Client: Which surface of my target, a DUF448 domain-containing protein, does this 92-residue minibinder cover?

Target: MGRISKGARCCVEGCNERATHSVSFVEAQVLSTQGLRVVSTDGRRAYLCEKHYKLYKKLKKKQERLERWRMRAGI

Starting binder: MSRSPKKFLRKIYRMLRRIIEKMKSSRNYRRVKRLIREIFRLLRRATQISPEVLQSIAQILEAAEEEQDEDEMIRILNIILNFLDLQLLKNS

Structure prediction before any mutation:
């Protein structure tokens, strides 16, 4: 039951699309590296439309690769 | 005389890495919390960084400060490091 409220809108400021996914608000902050502002409703969840969710996932994958690189360089 | 956004972000990055190292090696949480407050002070004074980026760093750091579990706090601090990696790469 923690998916998406009916009619929830994307938490990216200026986006008027219907939300399709819910992610951690803290982790959604990665979107601000692309100039997007994520507006909090409760400070815990961020609701994203499909477009911004795909961007979020792309950025998260890039972060994971950079984190692994740092760990290897630190060895 | 404008200050470099990159130099500011690199300073924050180094301070965060130091915090993580101190948490792993000494468990001196009072010192860690003091260093976190210093980062907040720097964020409030920064004028060369976009408000969105400053707000994002502050919100993630606030979540880390409220965390009781050491491993979870370290994980949240690493979210900031990963955020800064992307931001610095974008500004290269």
């Amino acid at each position: 039951m923690g998916r998406i409220s009916k009619g929830a809108r994307c938490c990216v400021e200026g986006c008027n699309e219907r939300a399709t996914h819910s992610v951690s608000f803290v982790e959604a902050q990665v979107l601000s590296t692309q100039g997007l502002r994520v507006v909090s409703t409760d400070g815990r969840r961020a609701y994203l439309c499909e477009k911004h969710y795909k961007l979020y996932k792309k950025l998260k994958k890039k972060q994971e690769r950079l984190e692994r690189w740092r760990m290897r360089a630190g060895i | 005389m404008s200050r470099s956004p990159k130099k500011f972000l690199r300073k924050i990055y180094r301070m965060l890495r130091r915090i993580i190292e101190k948490m792993k090696s000494s468990r001196n949480y009072r010192r860690v919390k003091r260093l976190i407050r210093e980062i907040f002070r720097l964020l409030r004074r920064a004028t060369q960084i976009s408000p969105e980026v400053l707000q994002s760093i502050a919100q993630i750091l606030e979540a880390a400060e409220e965390e009781q579990d050491e491993d979870e706090m370290i994980r949240i601090l690493n979210i900031i490091l990963n955020f800064l990696d992307l931001q610095l790469l974008k500004n290269s």

Consultant: Mainly two helical stretches, Phe25 to Thr33 and Lys62 to Arg70, plus Arg37 in a loop. The binder meets them chiefly with its third and fourth helices. All complexes here are computer models, so every binding outcome is a prediction rather than a measurement.

Client: Each variant mutates the incumbent, the best binder so far. What does N82L do?

Consultant: It is predicted to destabilize the complex severely. Asn82, in binder helix 4, lies against target Gln63 and hydrogen-bonds to target Arg70. Leucine's side chain cannot make that bond, and no reliable binding mode emerges.

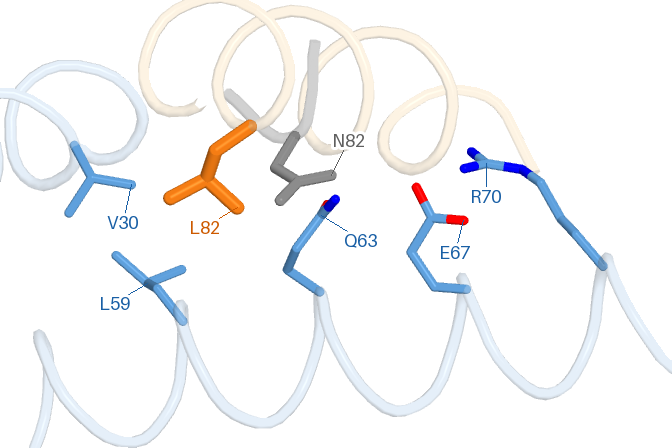
N82L near target Gln63 and Arg70, with the old side chain gray, the new one orange and target residues blue. Throughout, dashed lines are the polar contacts of just the one model drawn; the text counts only contacts that most of the models share.

Client: And I60R with I79Q?

Consultant: Predicted affinity falls sharply, leaving the binder's placement uncertain. Its Ile60, in helix 3, and Ile79, in helix 4, both cover target Val26. Polar replacements probably suit that hydrophobic spot poorly, though their effects cannot be separated.

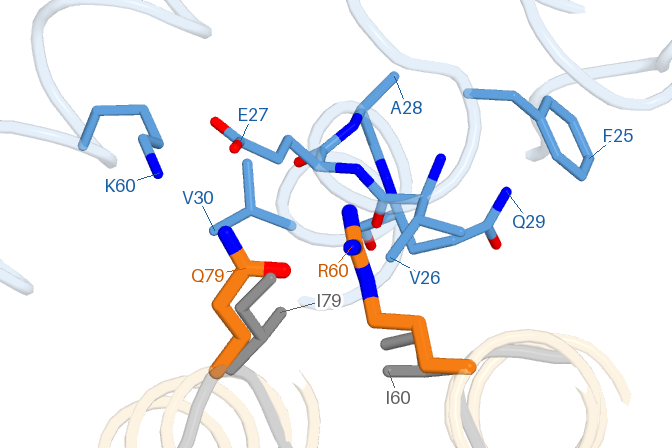
I60R and I79Q overlaid on the earlier pose, near target Val26, Glu27 and Gln29.

Client: What about I79E with L86N?

Consultant: This variant ranks far lower, with no dependable docking. Binder Leu86, in helix 4, nestles among target Thr33, Lys62, Gln63 and Leu66. Asparagine would weaken that nonpolar packing, while glutamate at 79 could repel target Glu27.

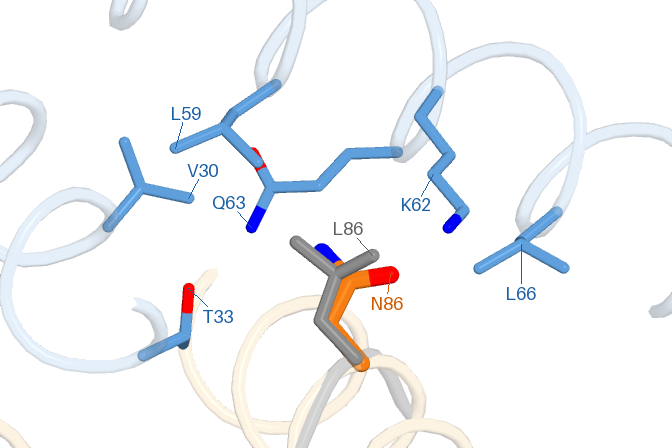
L86N overlaid on the earlier pose, near target Thr33, Lys62 and Leu66.

Client: How does Q59E fare?

Consultant: It is expected to be a much weaker binder, and its position is unresolved. Gln59, in binder helix 3, rests on target Phe25. Glutamate has nearly the same shape, so charge beside the aromatic ring is the likely problem.

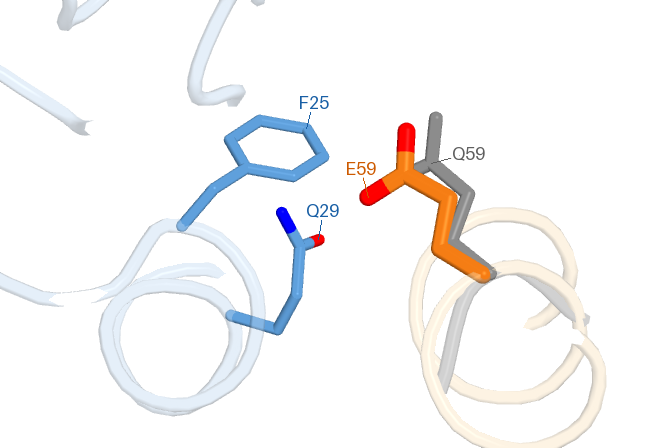
Q59E overlaid on the earlier pose, near target Phe25 and Gln29.

Client: What happens with L86A?

Consultant: Predicted affinity drops steeply, and no convincing complex forms. Alanine is presumably too short to fill the space leucine occupies between target Thr33 and Leu66.

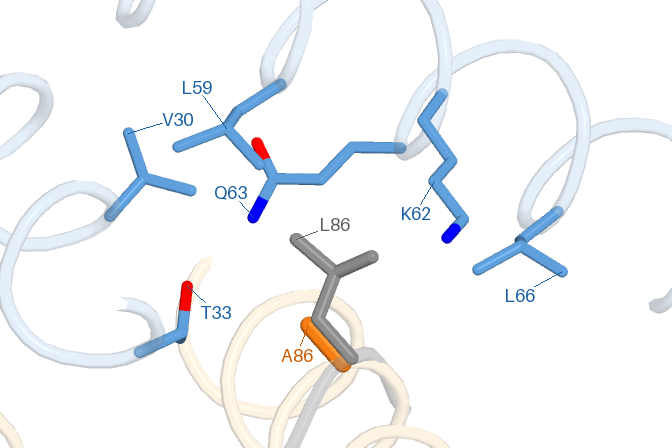
L86A overlaid on the earlier pose, near target Thr33 and Leu66.

Client: And L86F?

Consultant: It is expected to reduce affinity, though less drastically. The pose is again doubtful. Phenylalanine stays hydrophobic, but its broad ring may fit leucine's niche badly.

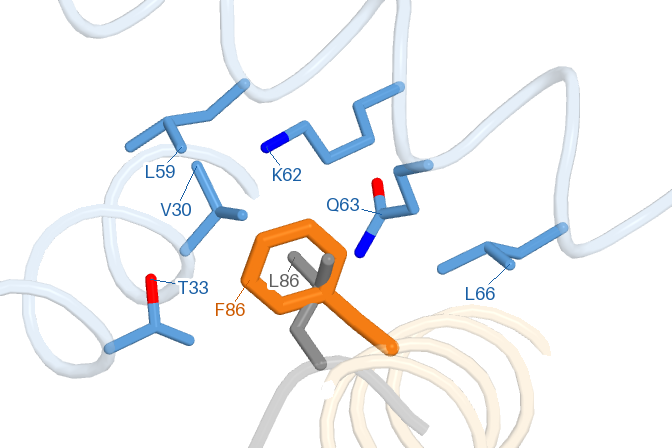
L86F among target Thr33, Lys62, Gln63 and Leu66.

Client: What does E52K do?

Consultant: It ranks about level, so the incumbent stays. Glu52, in binder helix 3, only grazes target Ser32 and Arg37. Lysine lies along target Gly35 and Arg37 and hydrogen-bonds to the glycine's backbone, but these added contacts bring no predicted gain.

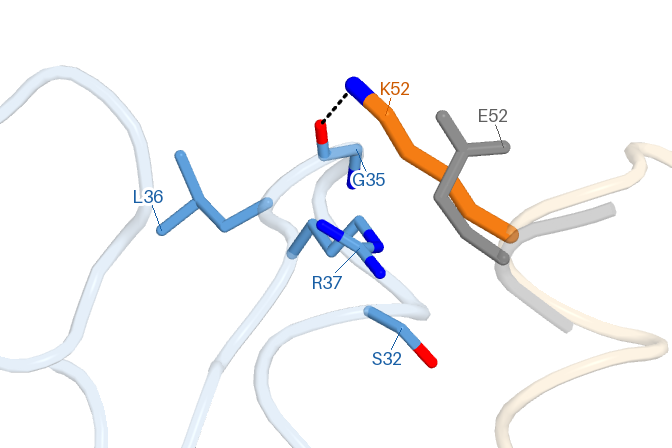
E52K near target Ser32, Gly35 and Arg37.

Client: How about S50E with E52A?

Consultant: The pair is predicted to stabilize the complex and becomes the incumbent. Binder position 50, in a loop, makes no lasting target contact before or after, and Ala52 merely brushes target Ser32. The contacts do not explain the gain.

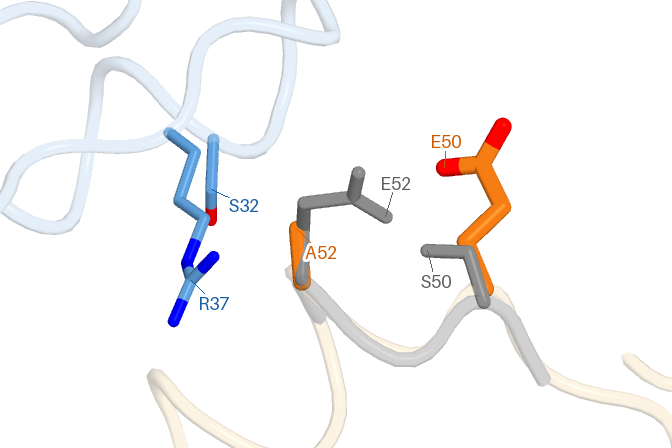
S50E and E52A, shown with target Ser32 and Arg37.

Client: What of R17F with L86Q?

Consultant: That variant ranks far lower and cannot be placed reliably. Arg17, in binder helix 1, gives up the side chain that hydrogen-bonds to the backbone of target Ile75. Glutamine also puts a polar group in Leu86's niche. Either could contribute.

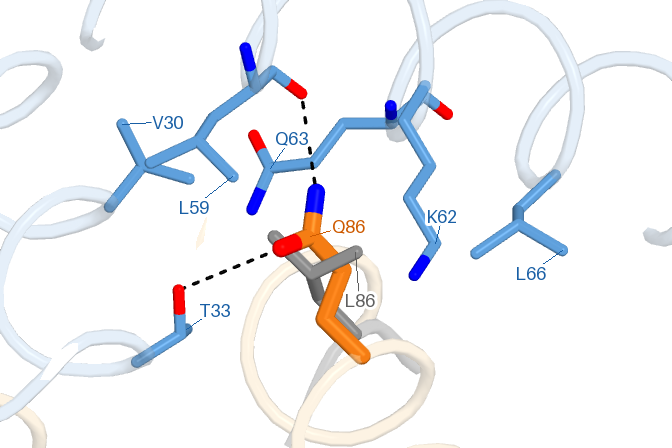
L86Q near target Thr33, Leu59, Lys62 and Gln63.

Client: And F83W?

Consultant: It is predicted to destabilize the complex greatly, with no trustworthy pose. Phe83, in binder helix 4, sits against target Gln29, Val30 and Thr33, where tryptophan's double ring is probably too bulky.

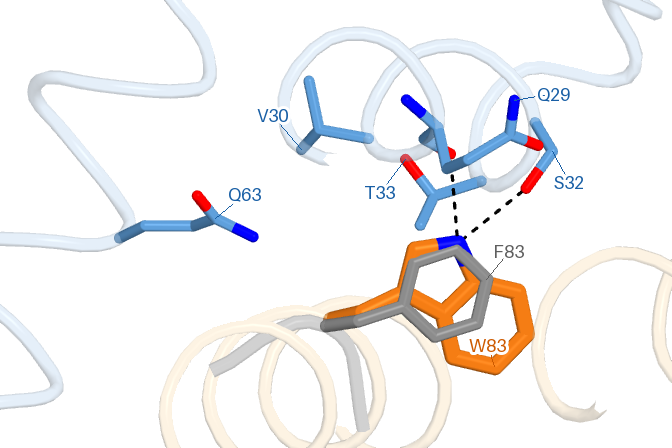
F83W near target Gln29, Val30 and Thr33.

Client: How does N78D with F83V compare?

Consultant: It is expected to be a weaker binder. Its Val83 still touches target Gln29 and Val30 but no longer reaches Thr33. Binder Asn78 has no stable contact, whereas aspartate there brings a negative charge near target Glu67. Lost packing and repulsion may both matter.

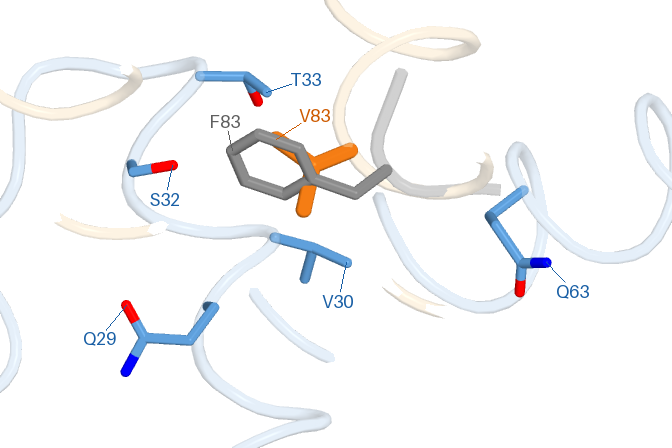
F83V near target Gln29, Val30 and Thr33.

Client: What about I60F?

Consultant: Predicted affinity falls heavily, and the docking becomes uncertain. Binder Ile60 fits against target Val26 and Gln29, which seem to leave too little room for an aromatic ring.

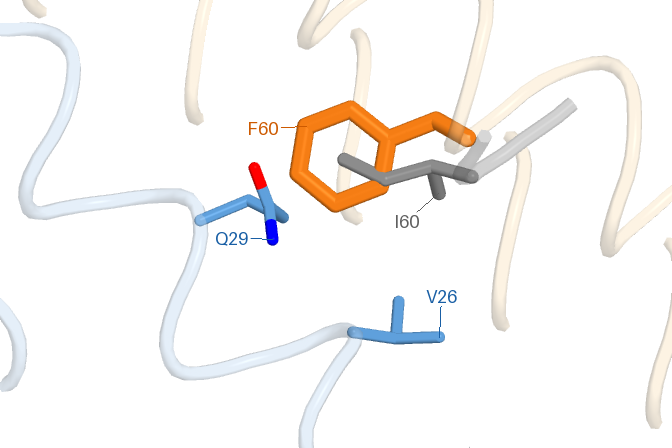
I60F beside target Val26 and Gln29.

Client: And R17M?

Consultant: It is expected to enhance affinity and is carried forward. Methionine loses arginine's hydrogen bond to target Ile75 and makes no persistent contact, so that bond appears dispensable. Removing positive charge near an arginine-rich target tail might help, but the contacts do not establish this.

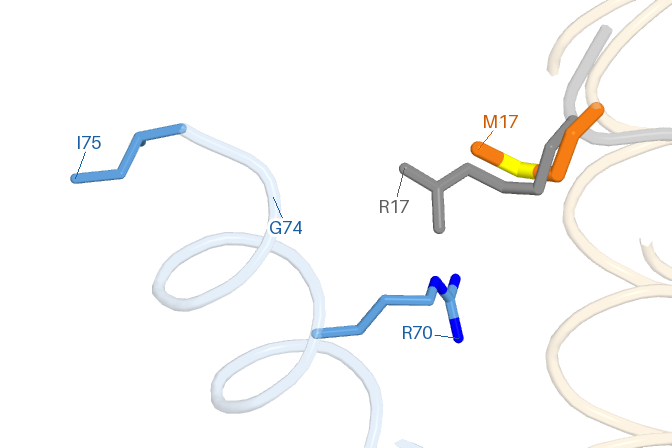
R17M, shown with target Arg70, Gly74 and Ile75.

Client: What comes of A52I with I60E?

Consultant: This variant ranks far lower. The binder shifts: its Ile52 skims target Phe25, and its Glu60 hydrogen-bonds to target Ser24, keeping Val26 but leaving Gln29. Binder Gln55 and Ser56 lose their hydrogen bonds to target Arg37 and Gln29. A new salt bridge from binder Glu50 to Arg37 apparently cannot compensate.

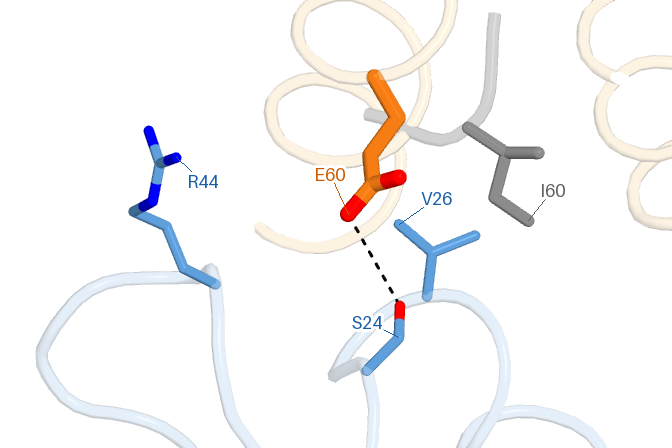
I60E near target Ser24 and Val26, with the old binder overlaid on the new pose.

Client: How about Y13D with N82Y?

Consultant: They are expected to reduce affinity greatly, and no credible pose appears. Tyr13, in binder helix 1, only grazes target Arg70 in the incumbent, while Asn82 hydrogen-bonds to both Gln63 and Arg70. Crowding at 82 is plausible, though Y13D could share the cost.

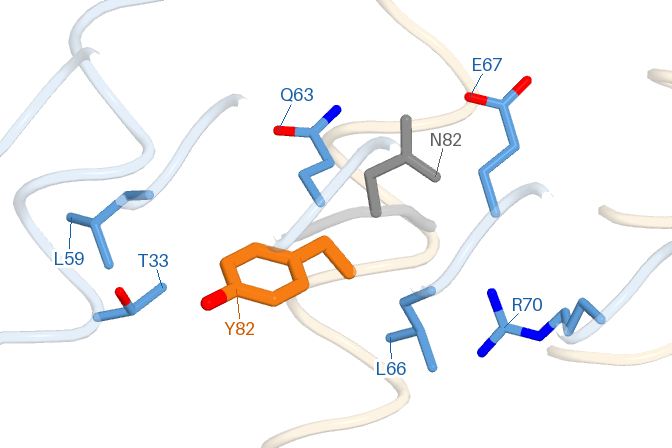
N82Y near target Gln63, Glu67 and Arg70.

Client: And A52D with L81A?

Consultant: Predicted affinity drops markedly. Binder Asp52 only brushes target Ser32 and Arg37, and position 81 hardly touches target Arg70 with either side chain. The contacts leave this unexplained, although shortening Leu81 might loosen the binder's own fold.

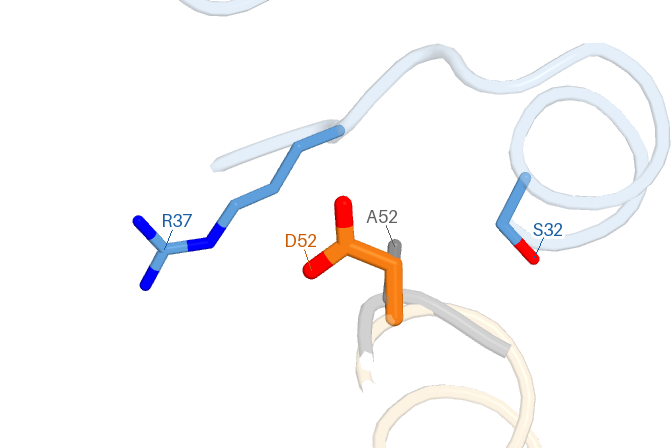
A52D near target Ser32 and Arg37.

Client: What do Q55E and L86I do?

Consultant: Together they are predicted to stabilize the complex, giving a new incumbent. In binder helix 3, Glu55 turns a hydrogen bond with target Arg37 into a salt bridge. Binder Ile86 keeps target Lys62 and Gln63 while trading Leu59 and Leu66 for Val30 and Thr33. Charge pairing and refitted packing are both plausible causes, and neither is tested alone.

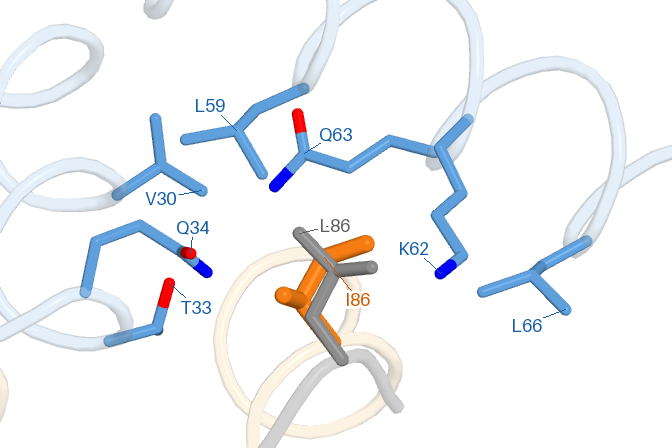
L86I among target Val30, Thr33, Lys62 and Gln63.

Client: What about A58V with I60L?

Consultant: The variant is expected to be a much weaker binder. Its Leu60 retains target Val26 and Gln29, and position 58 still has no regular target contact. Binder Asn82 loses its backbone hydrogen bond to target Gln63, and binder Lys90 its packing against Thr33. Valine may disturb helix 3, since branching near the backbone suits helices less than alanine does.

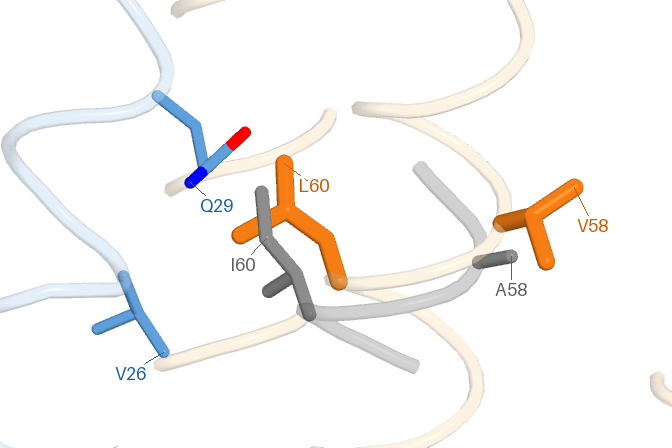
A58V and I60L, shown with target Val26 and Gln29.

Client: And I60L with D85L?

Consultant: Predicted affinity is essentially unchanged, so the incumbent stands. Binder Leu60 keeps the same partners. In helix 4, Leu85 gives up aspartate's salt bridge to target Arg70 but lies against Leu66, Trp69 and Arg70, perhaps an even trade. Binder Ile79 loses its target contacts as Ile76 reaches Val26. The result points toward A58V in the previous variant, unless D85L masks a cost of I60L.

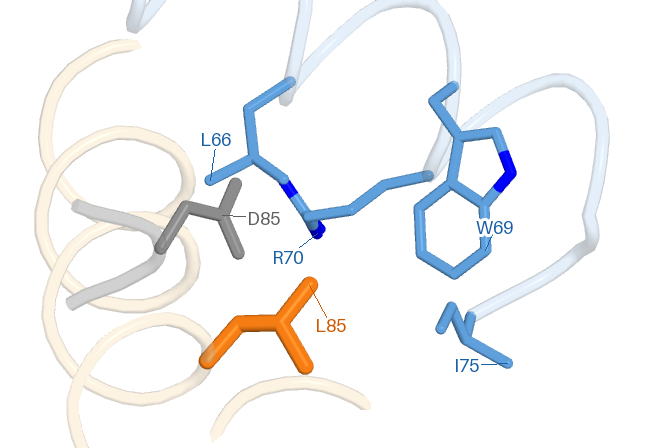
D85L near target Leu66, Trp69 and Arg70.

Client: Which design is best overall?

Consultant: The one carrying R17M, S50E, E52A, Q55E and L86I. It ranks far higher than the start, with a confidently modeled interface.

Final binder: MSRSPKKFLRKIYRMLMRIIEKMKSSRNYRRVKRLIREIFRLLRRATQIEPAVLESIAQILEAAEEEQDEDEMIRILNIILNFLDIQLLKNS

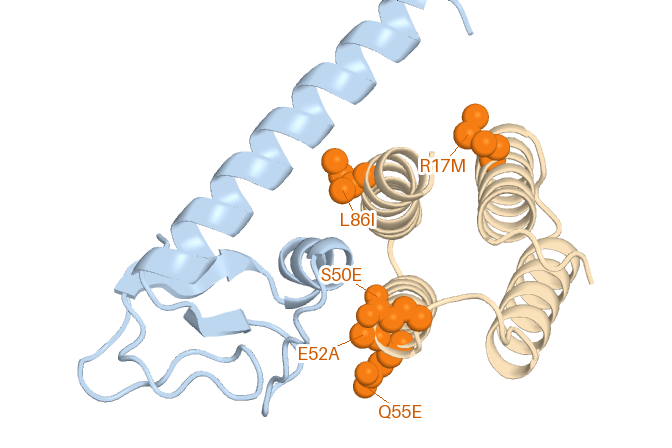
The final complex, with the target pale blue, the binder pale orange and side chains that differ from the start as orange spheres.

Client: So what does this target want from a binder?

Consultant: The predictions favor closely fitted hydrophobic side chains over target Val26, Val30 and Thr33: binder Ile60, Ile79, Phe83 and Ile86. Leucine also serves at 86 and can be tolerated at 60.

Around them, the models favor neutral Gln59 on target Phe25, Ser56 hydrogen-bonding to target Gln29 and Ser32, and compact, polar Asn82 against target Gln63. The best design also pairs binder Glu55, Arg75 and Asp85 with target Arg37, Glu27 and Arg70 respectively, though the Asp85 bridge appears replaceable by packing.

They disfavor larger rings at binder positions 60, 83 and 86, alanine at 86, leucine at 82 and negative charge at 59. Every variant with a polar replacement at 60, 79 or 86 also ranks far lower, though always alongside a second mutation. Extra contacts at the edge do not by themselves raise predicted affinity.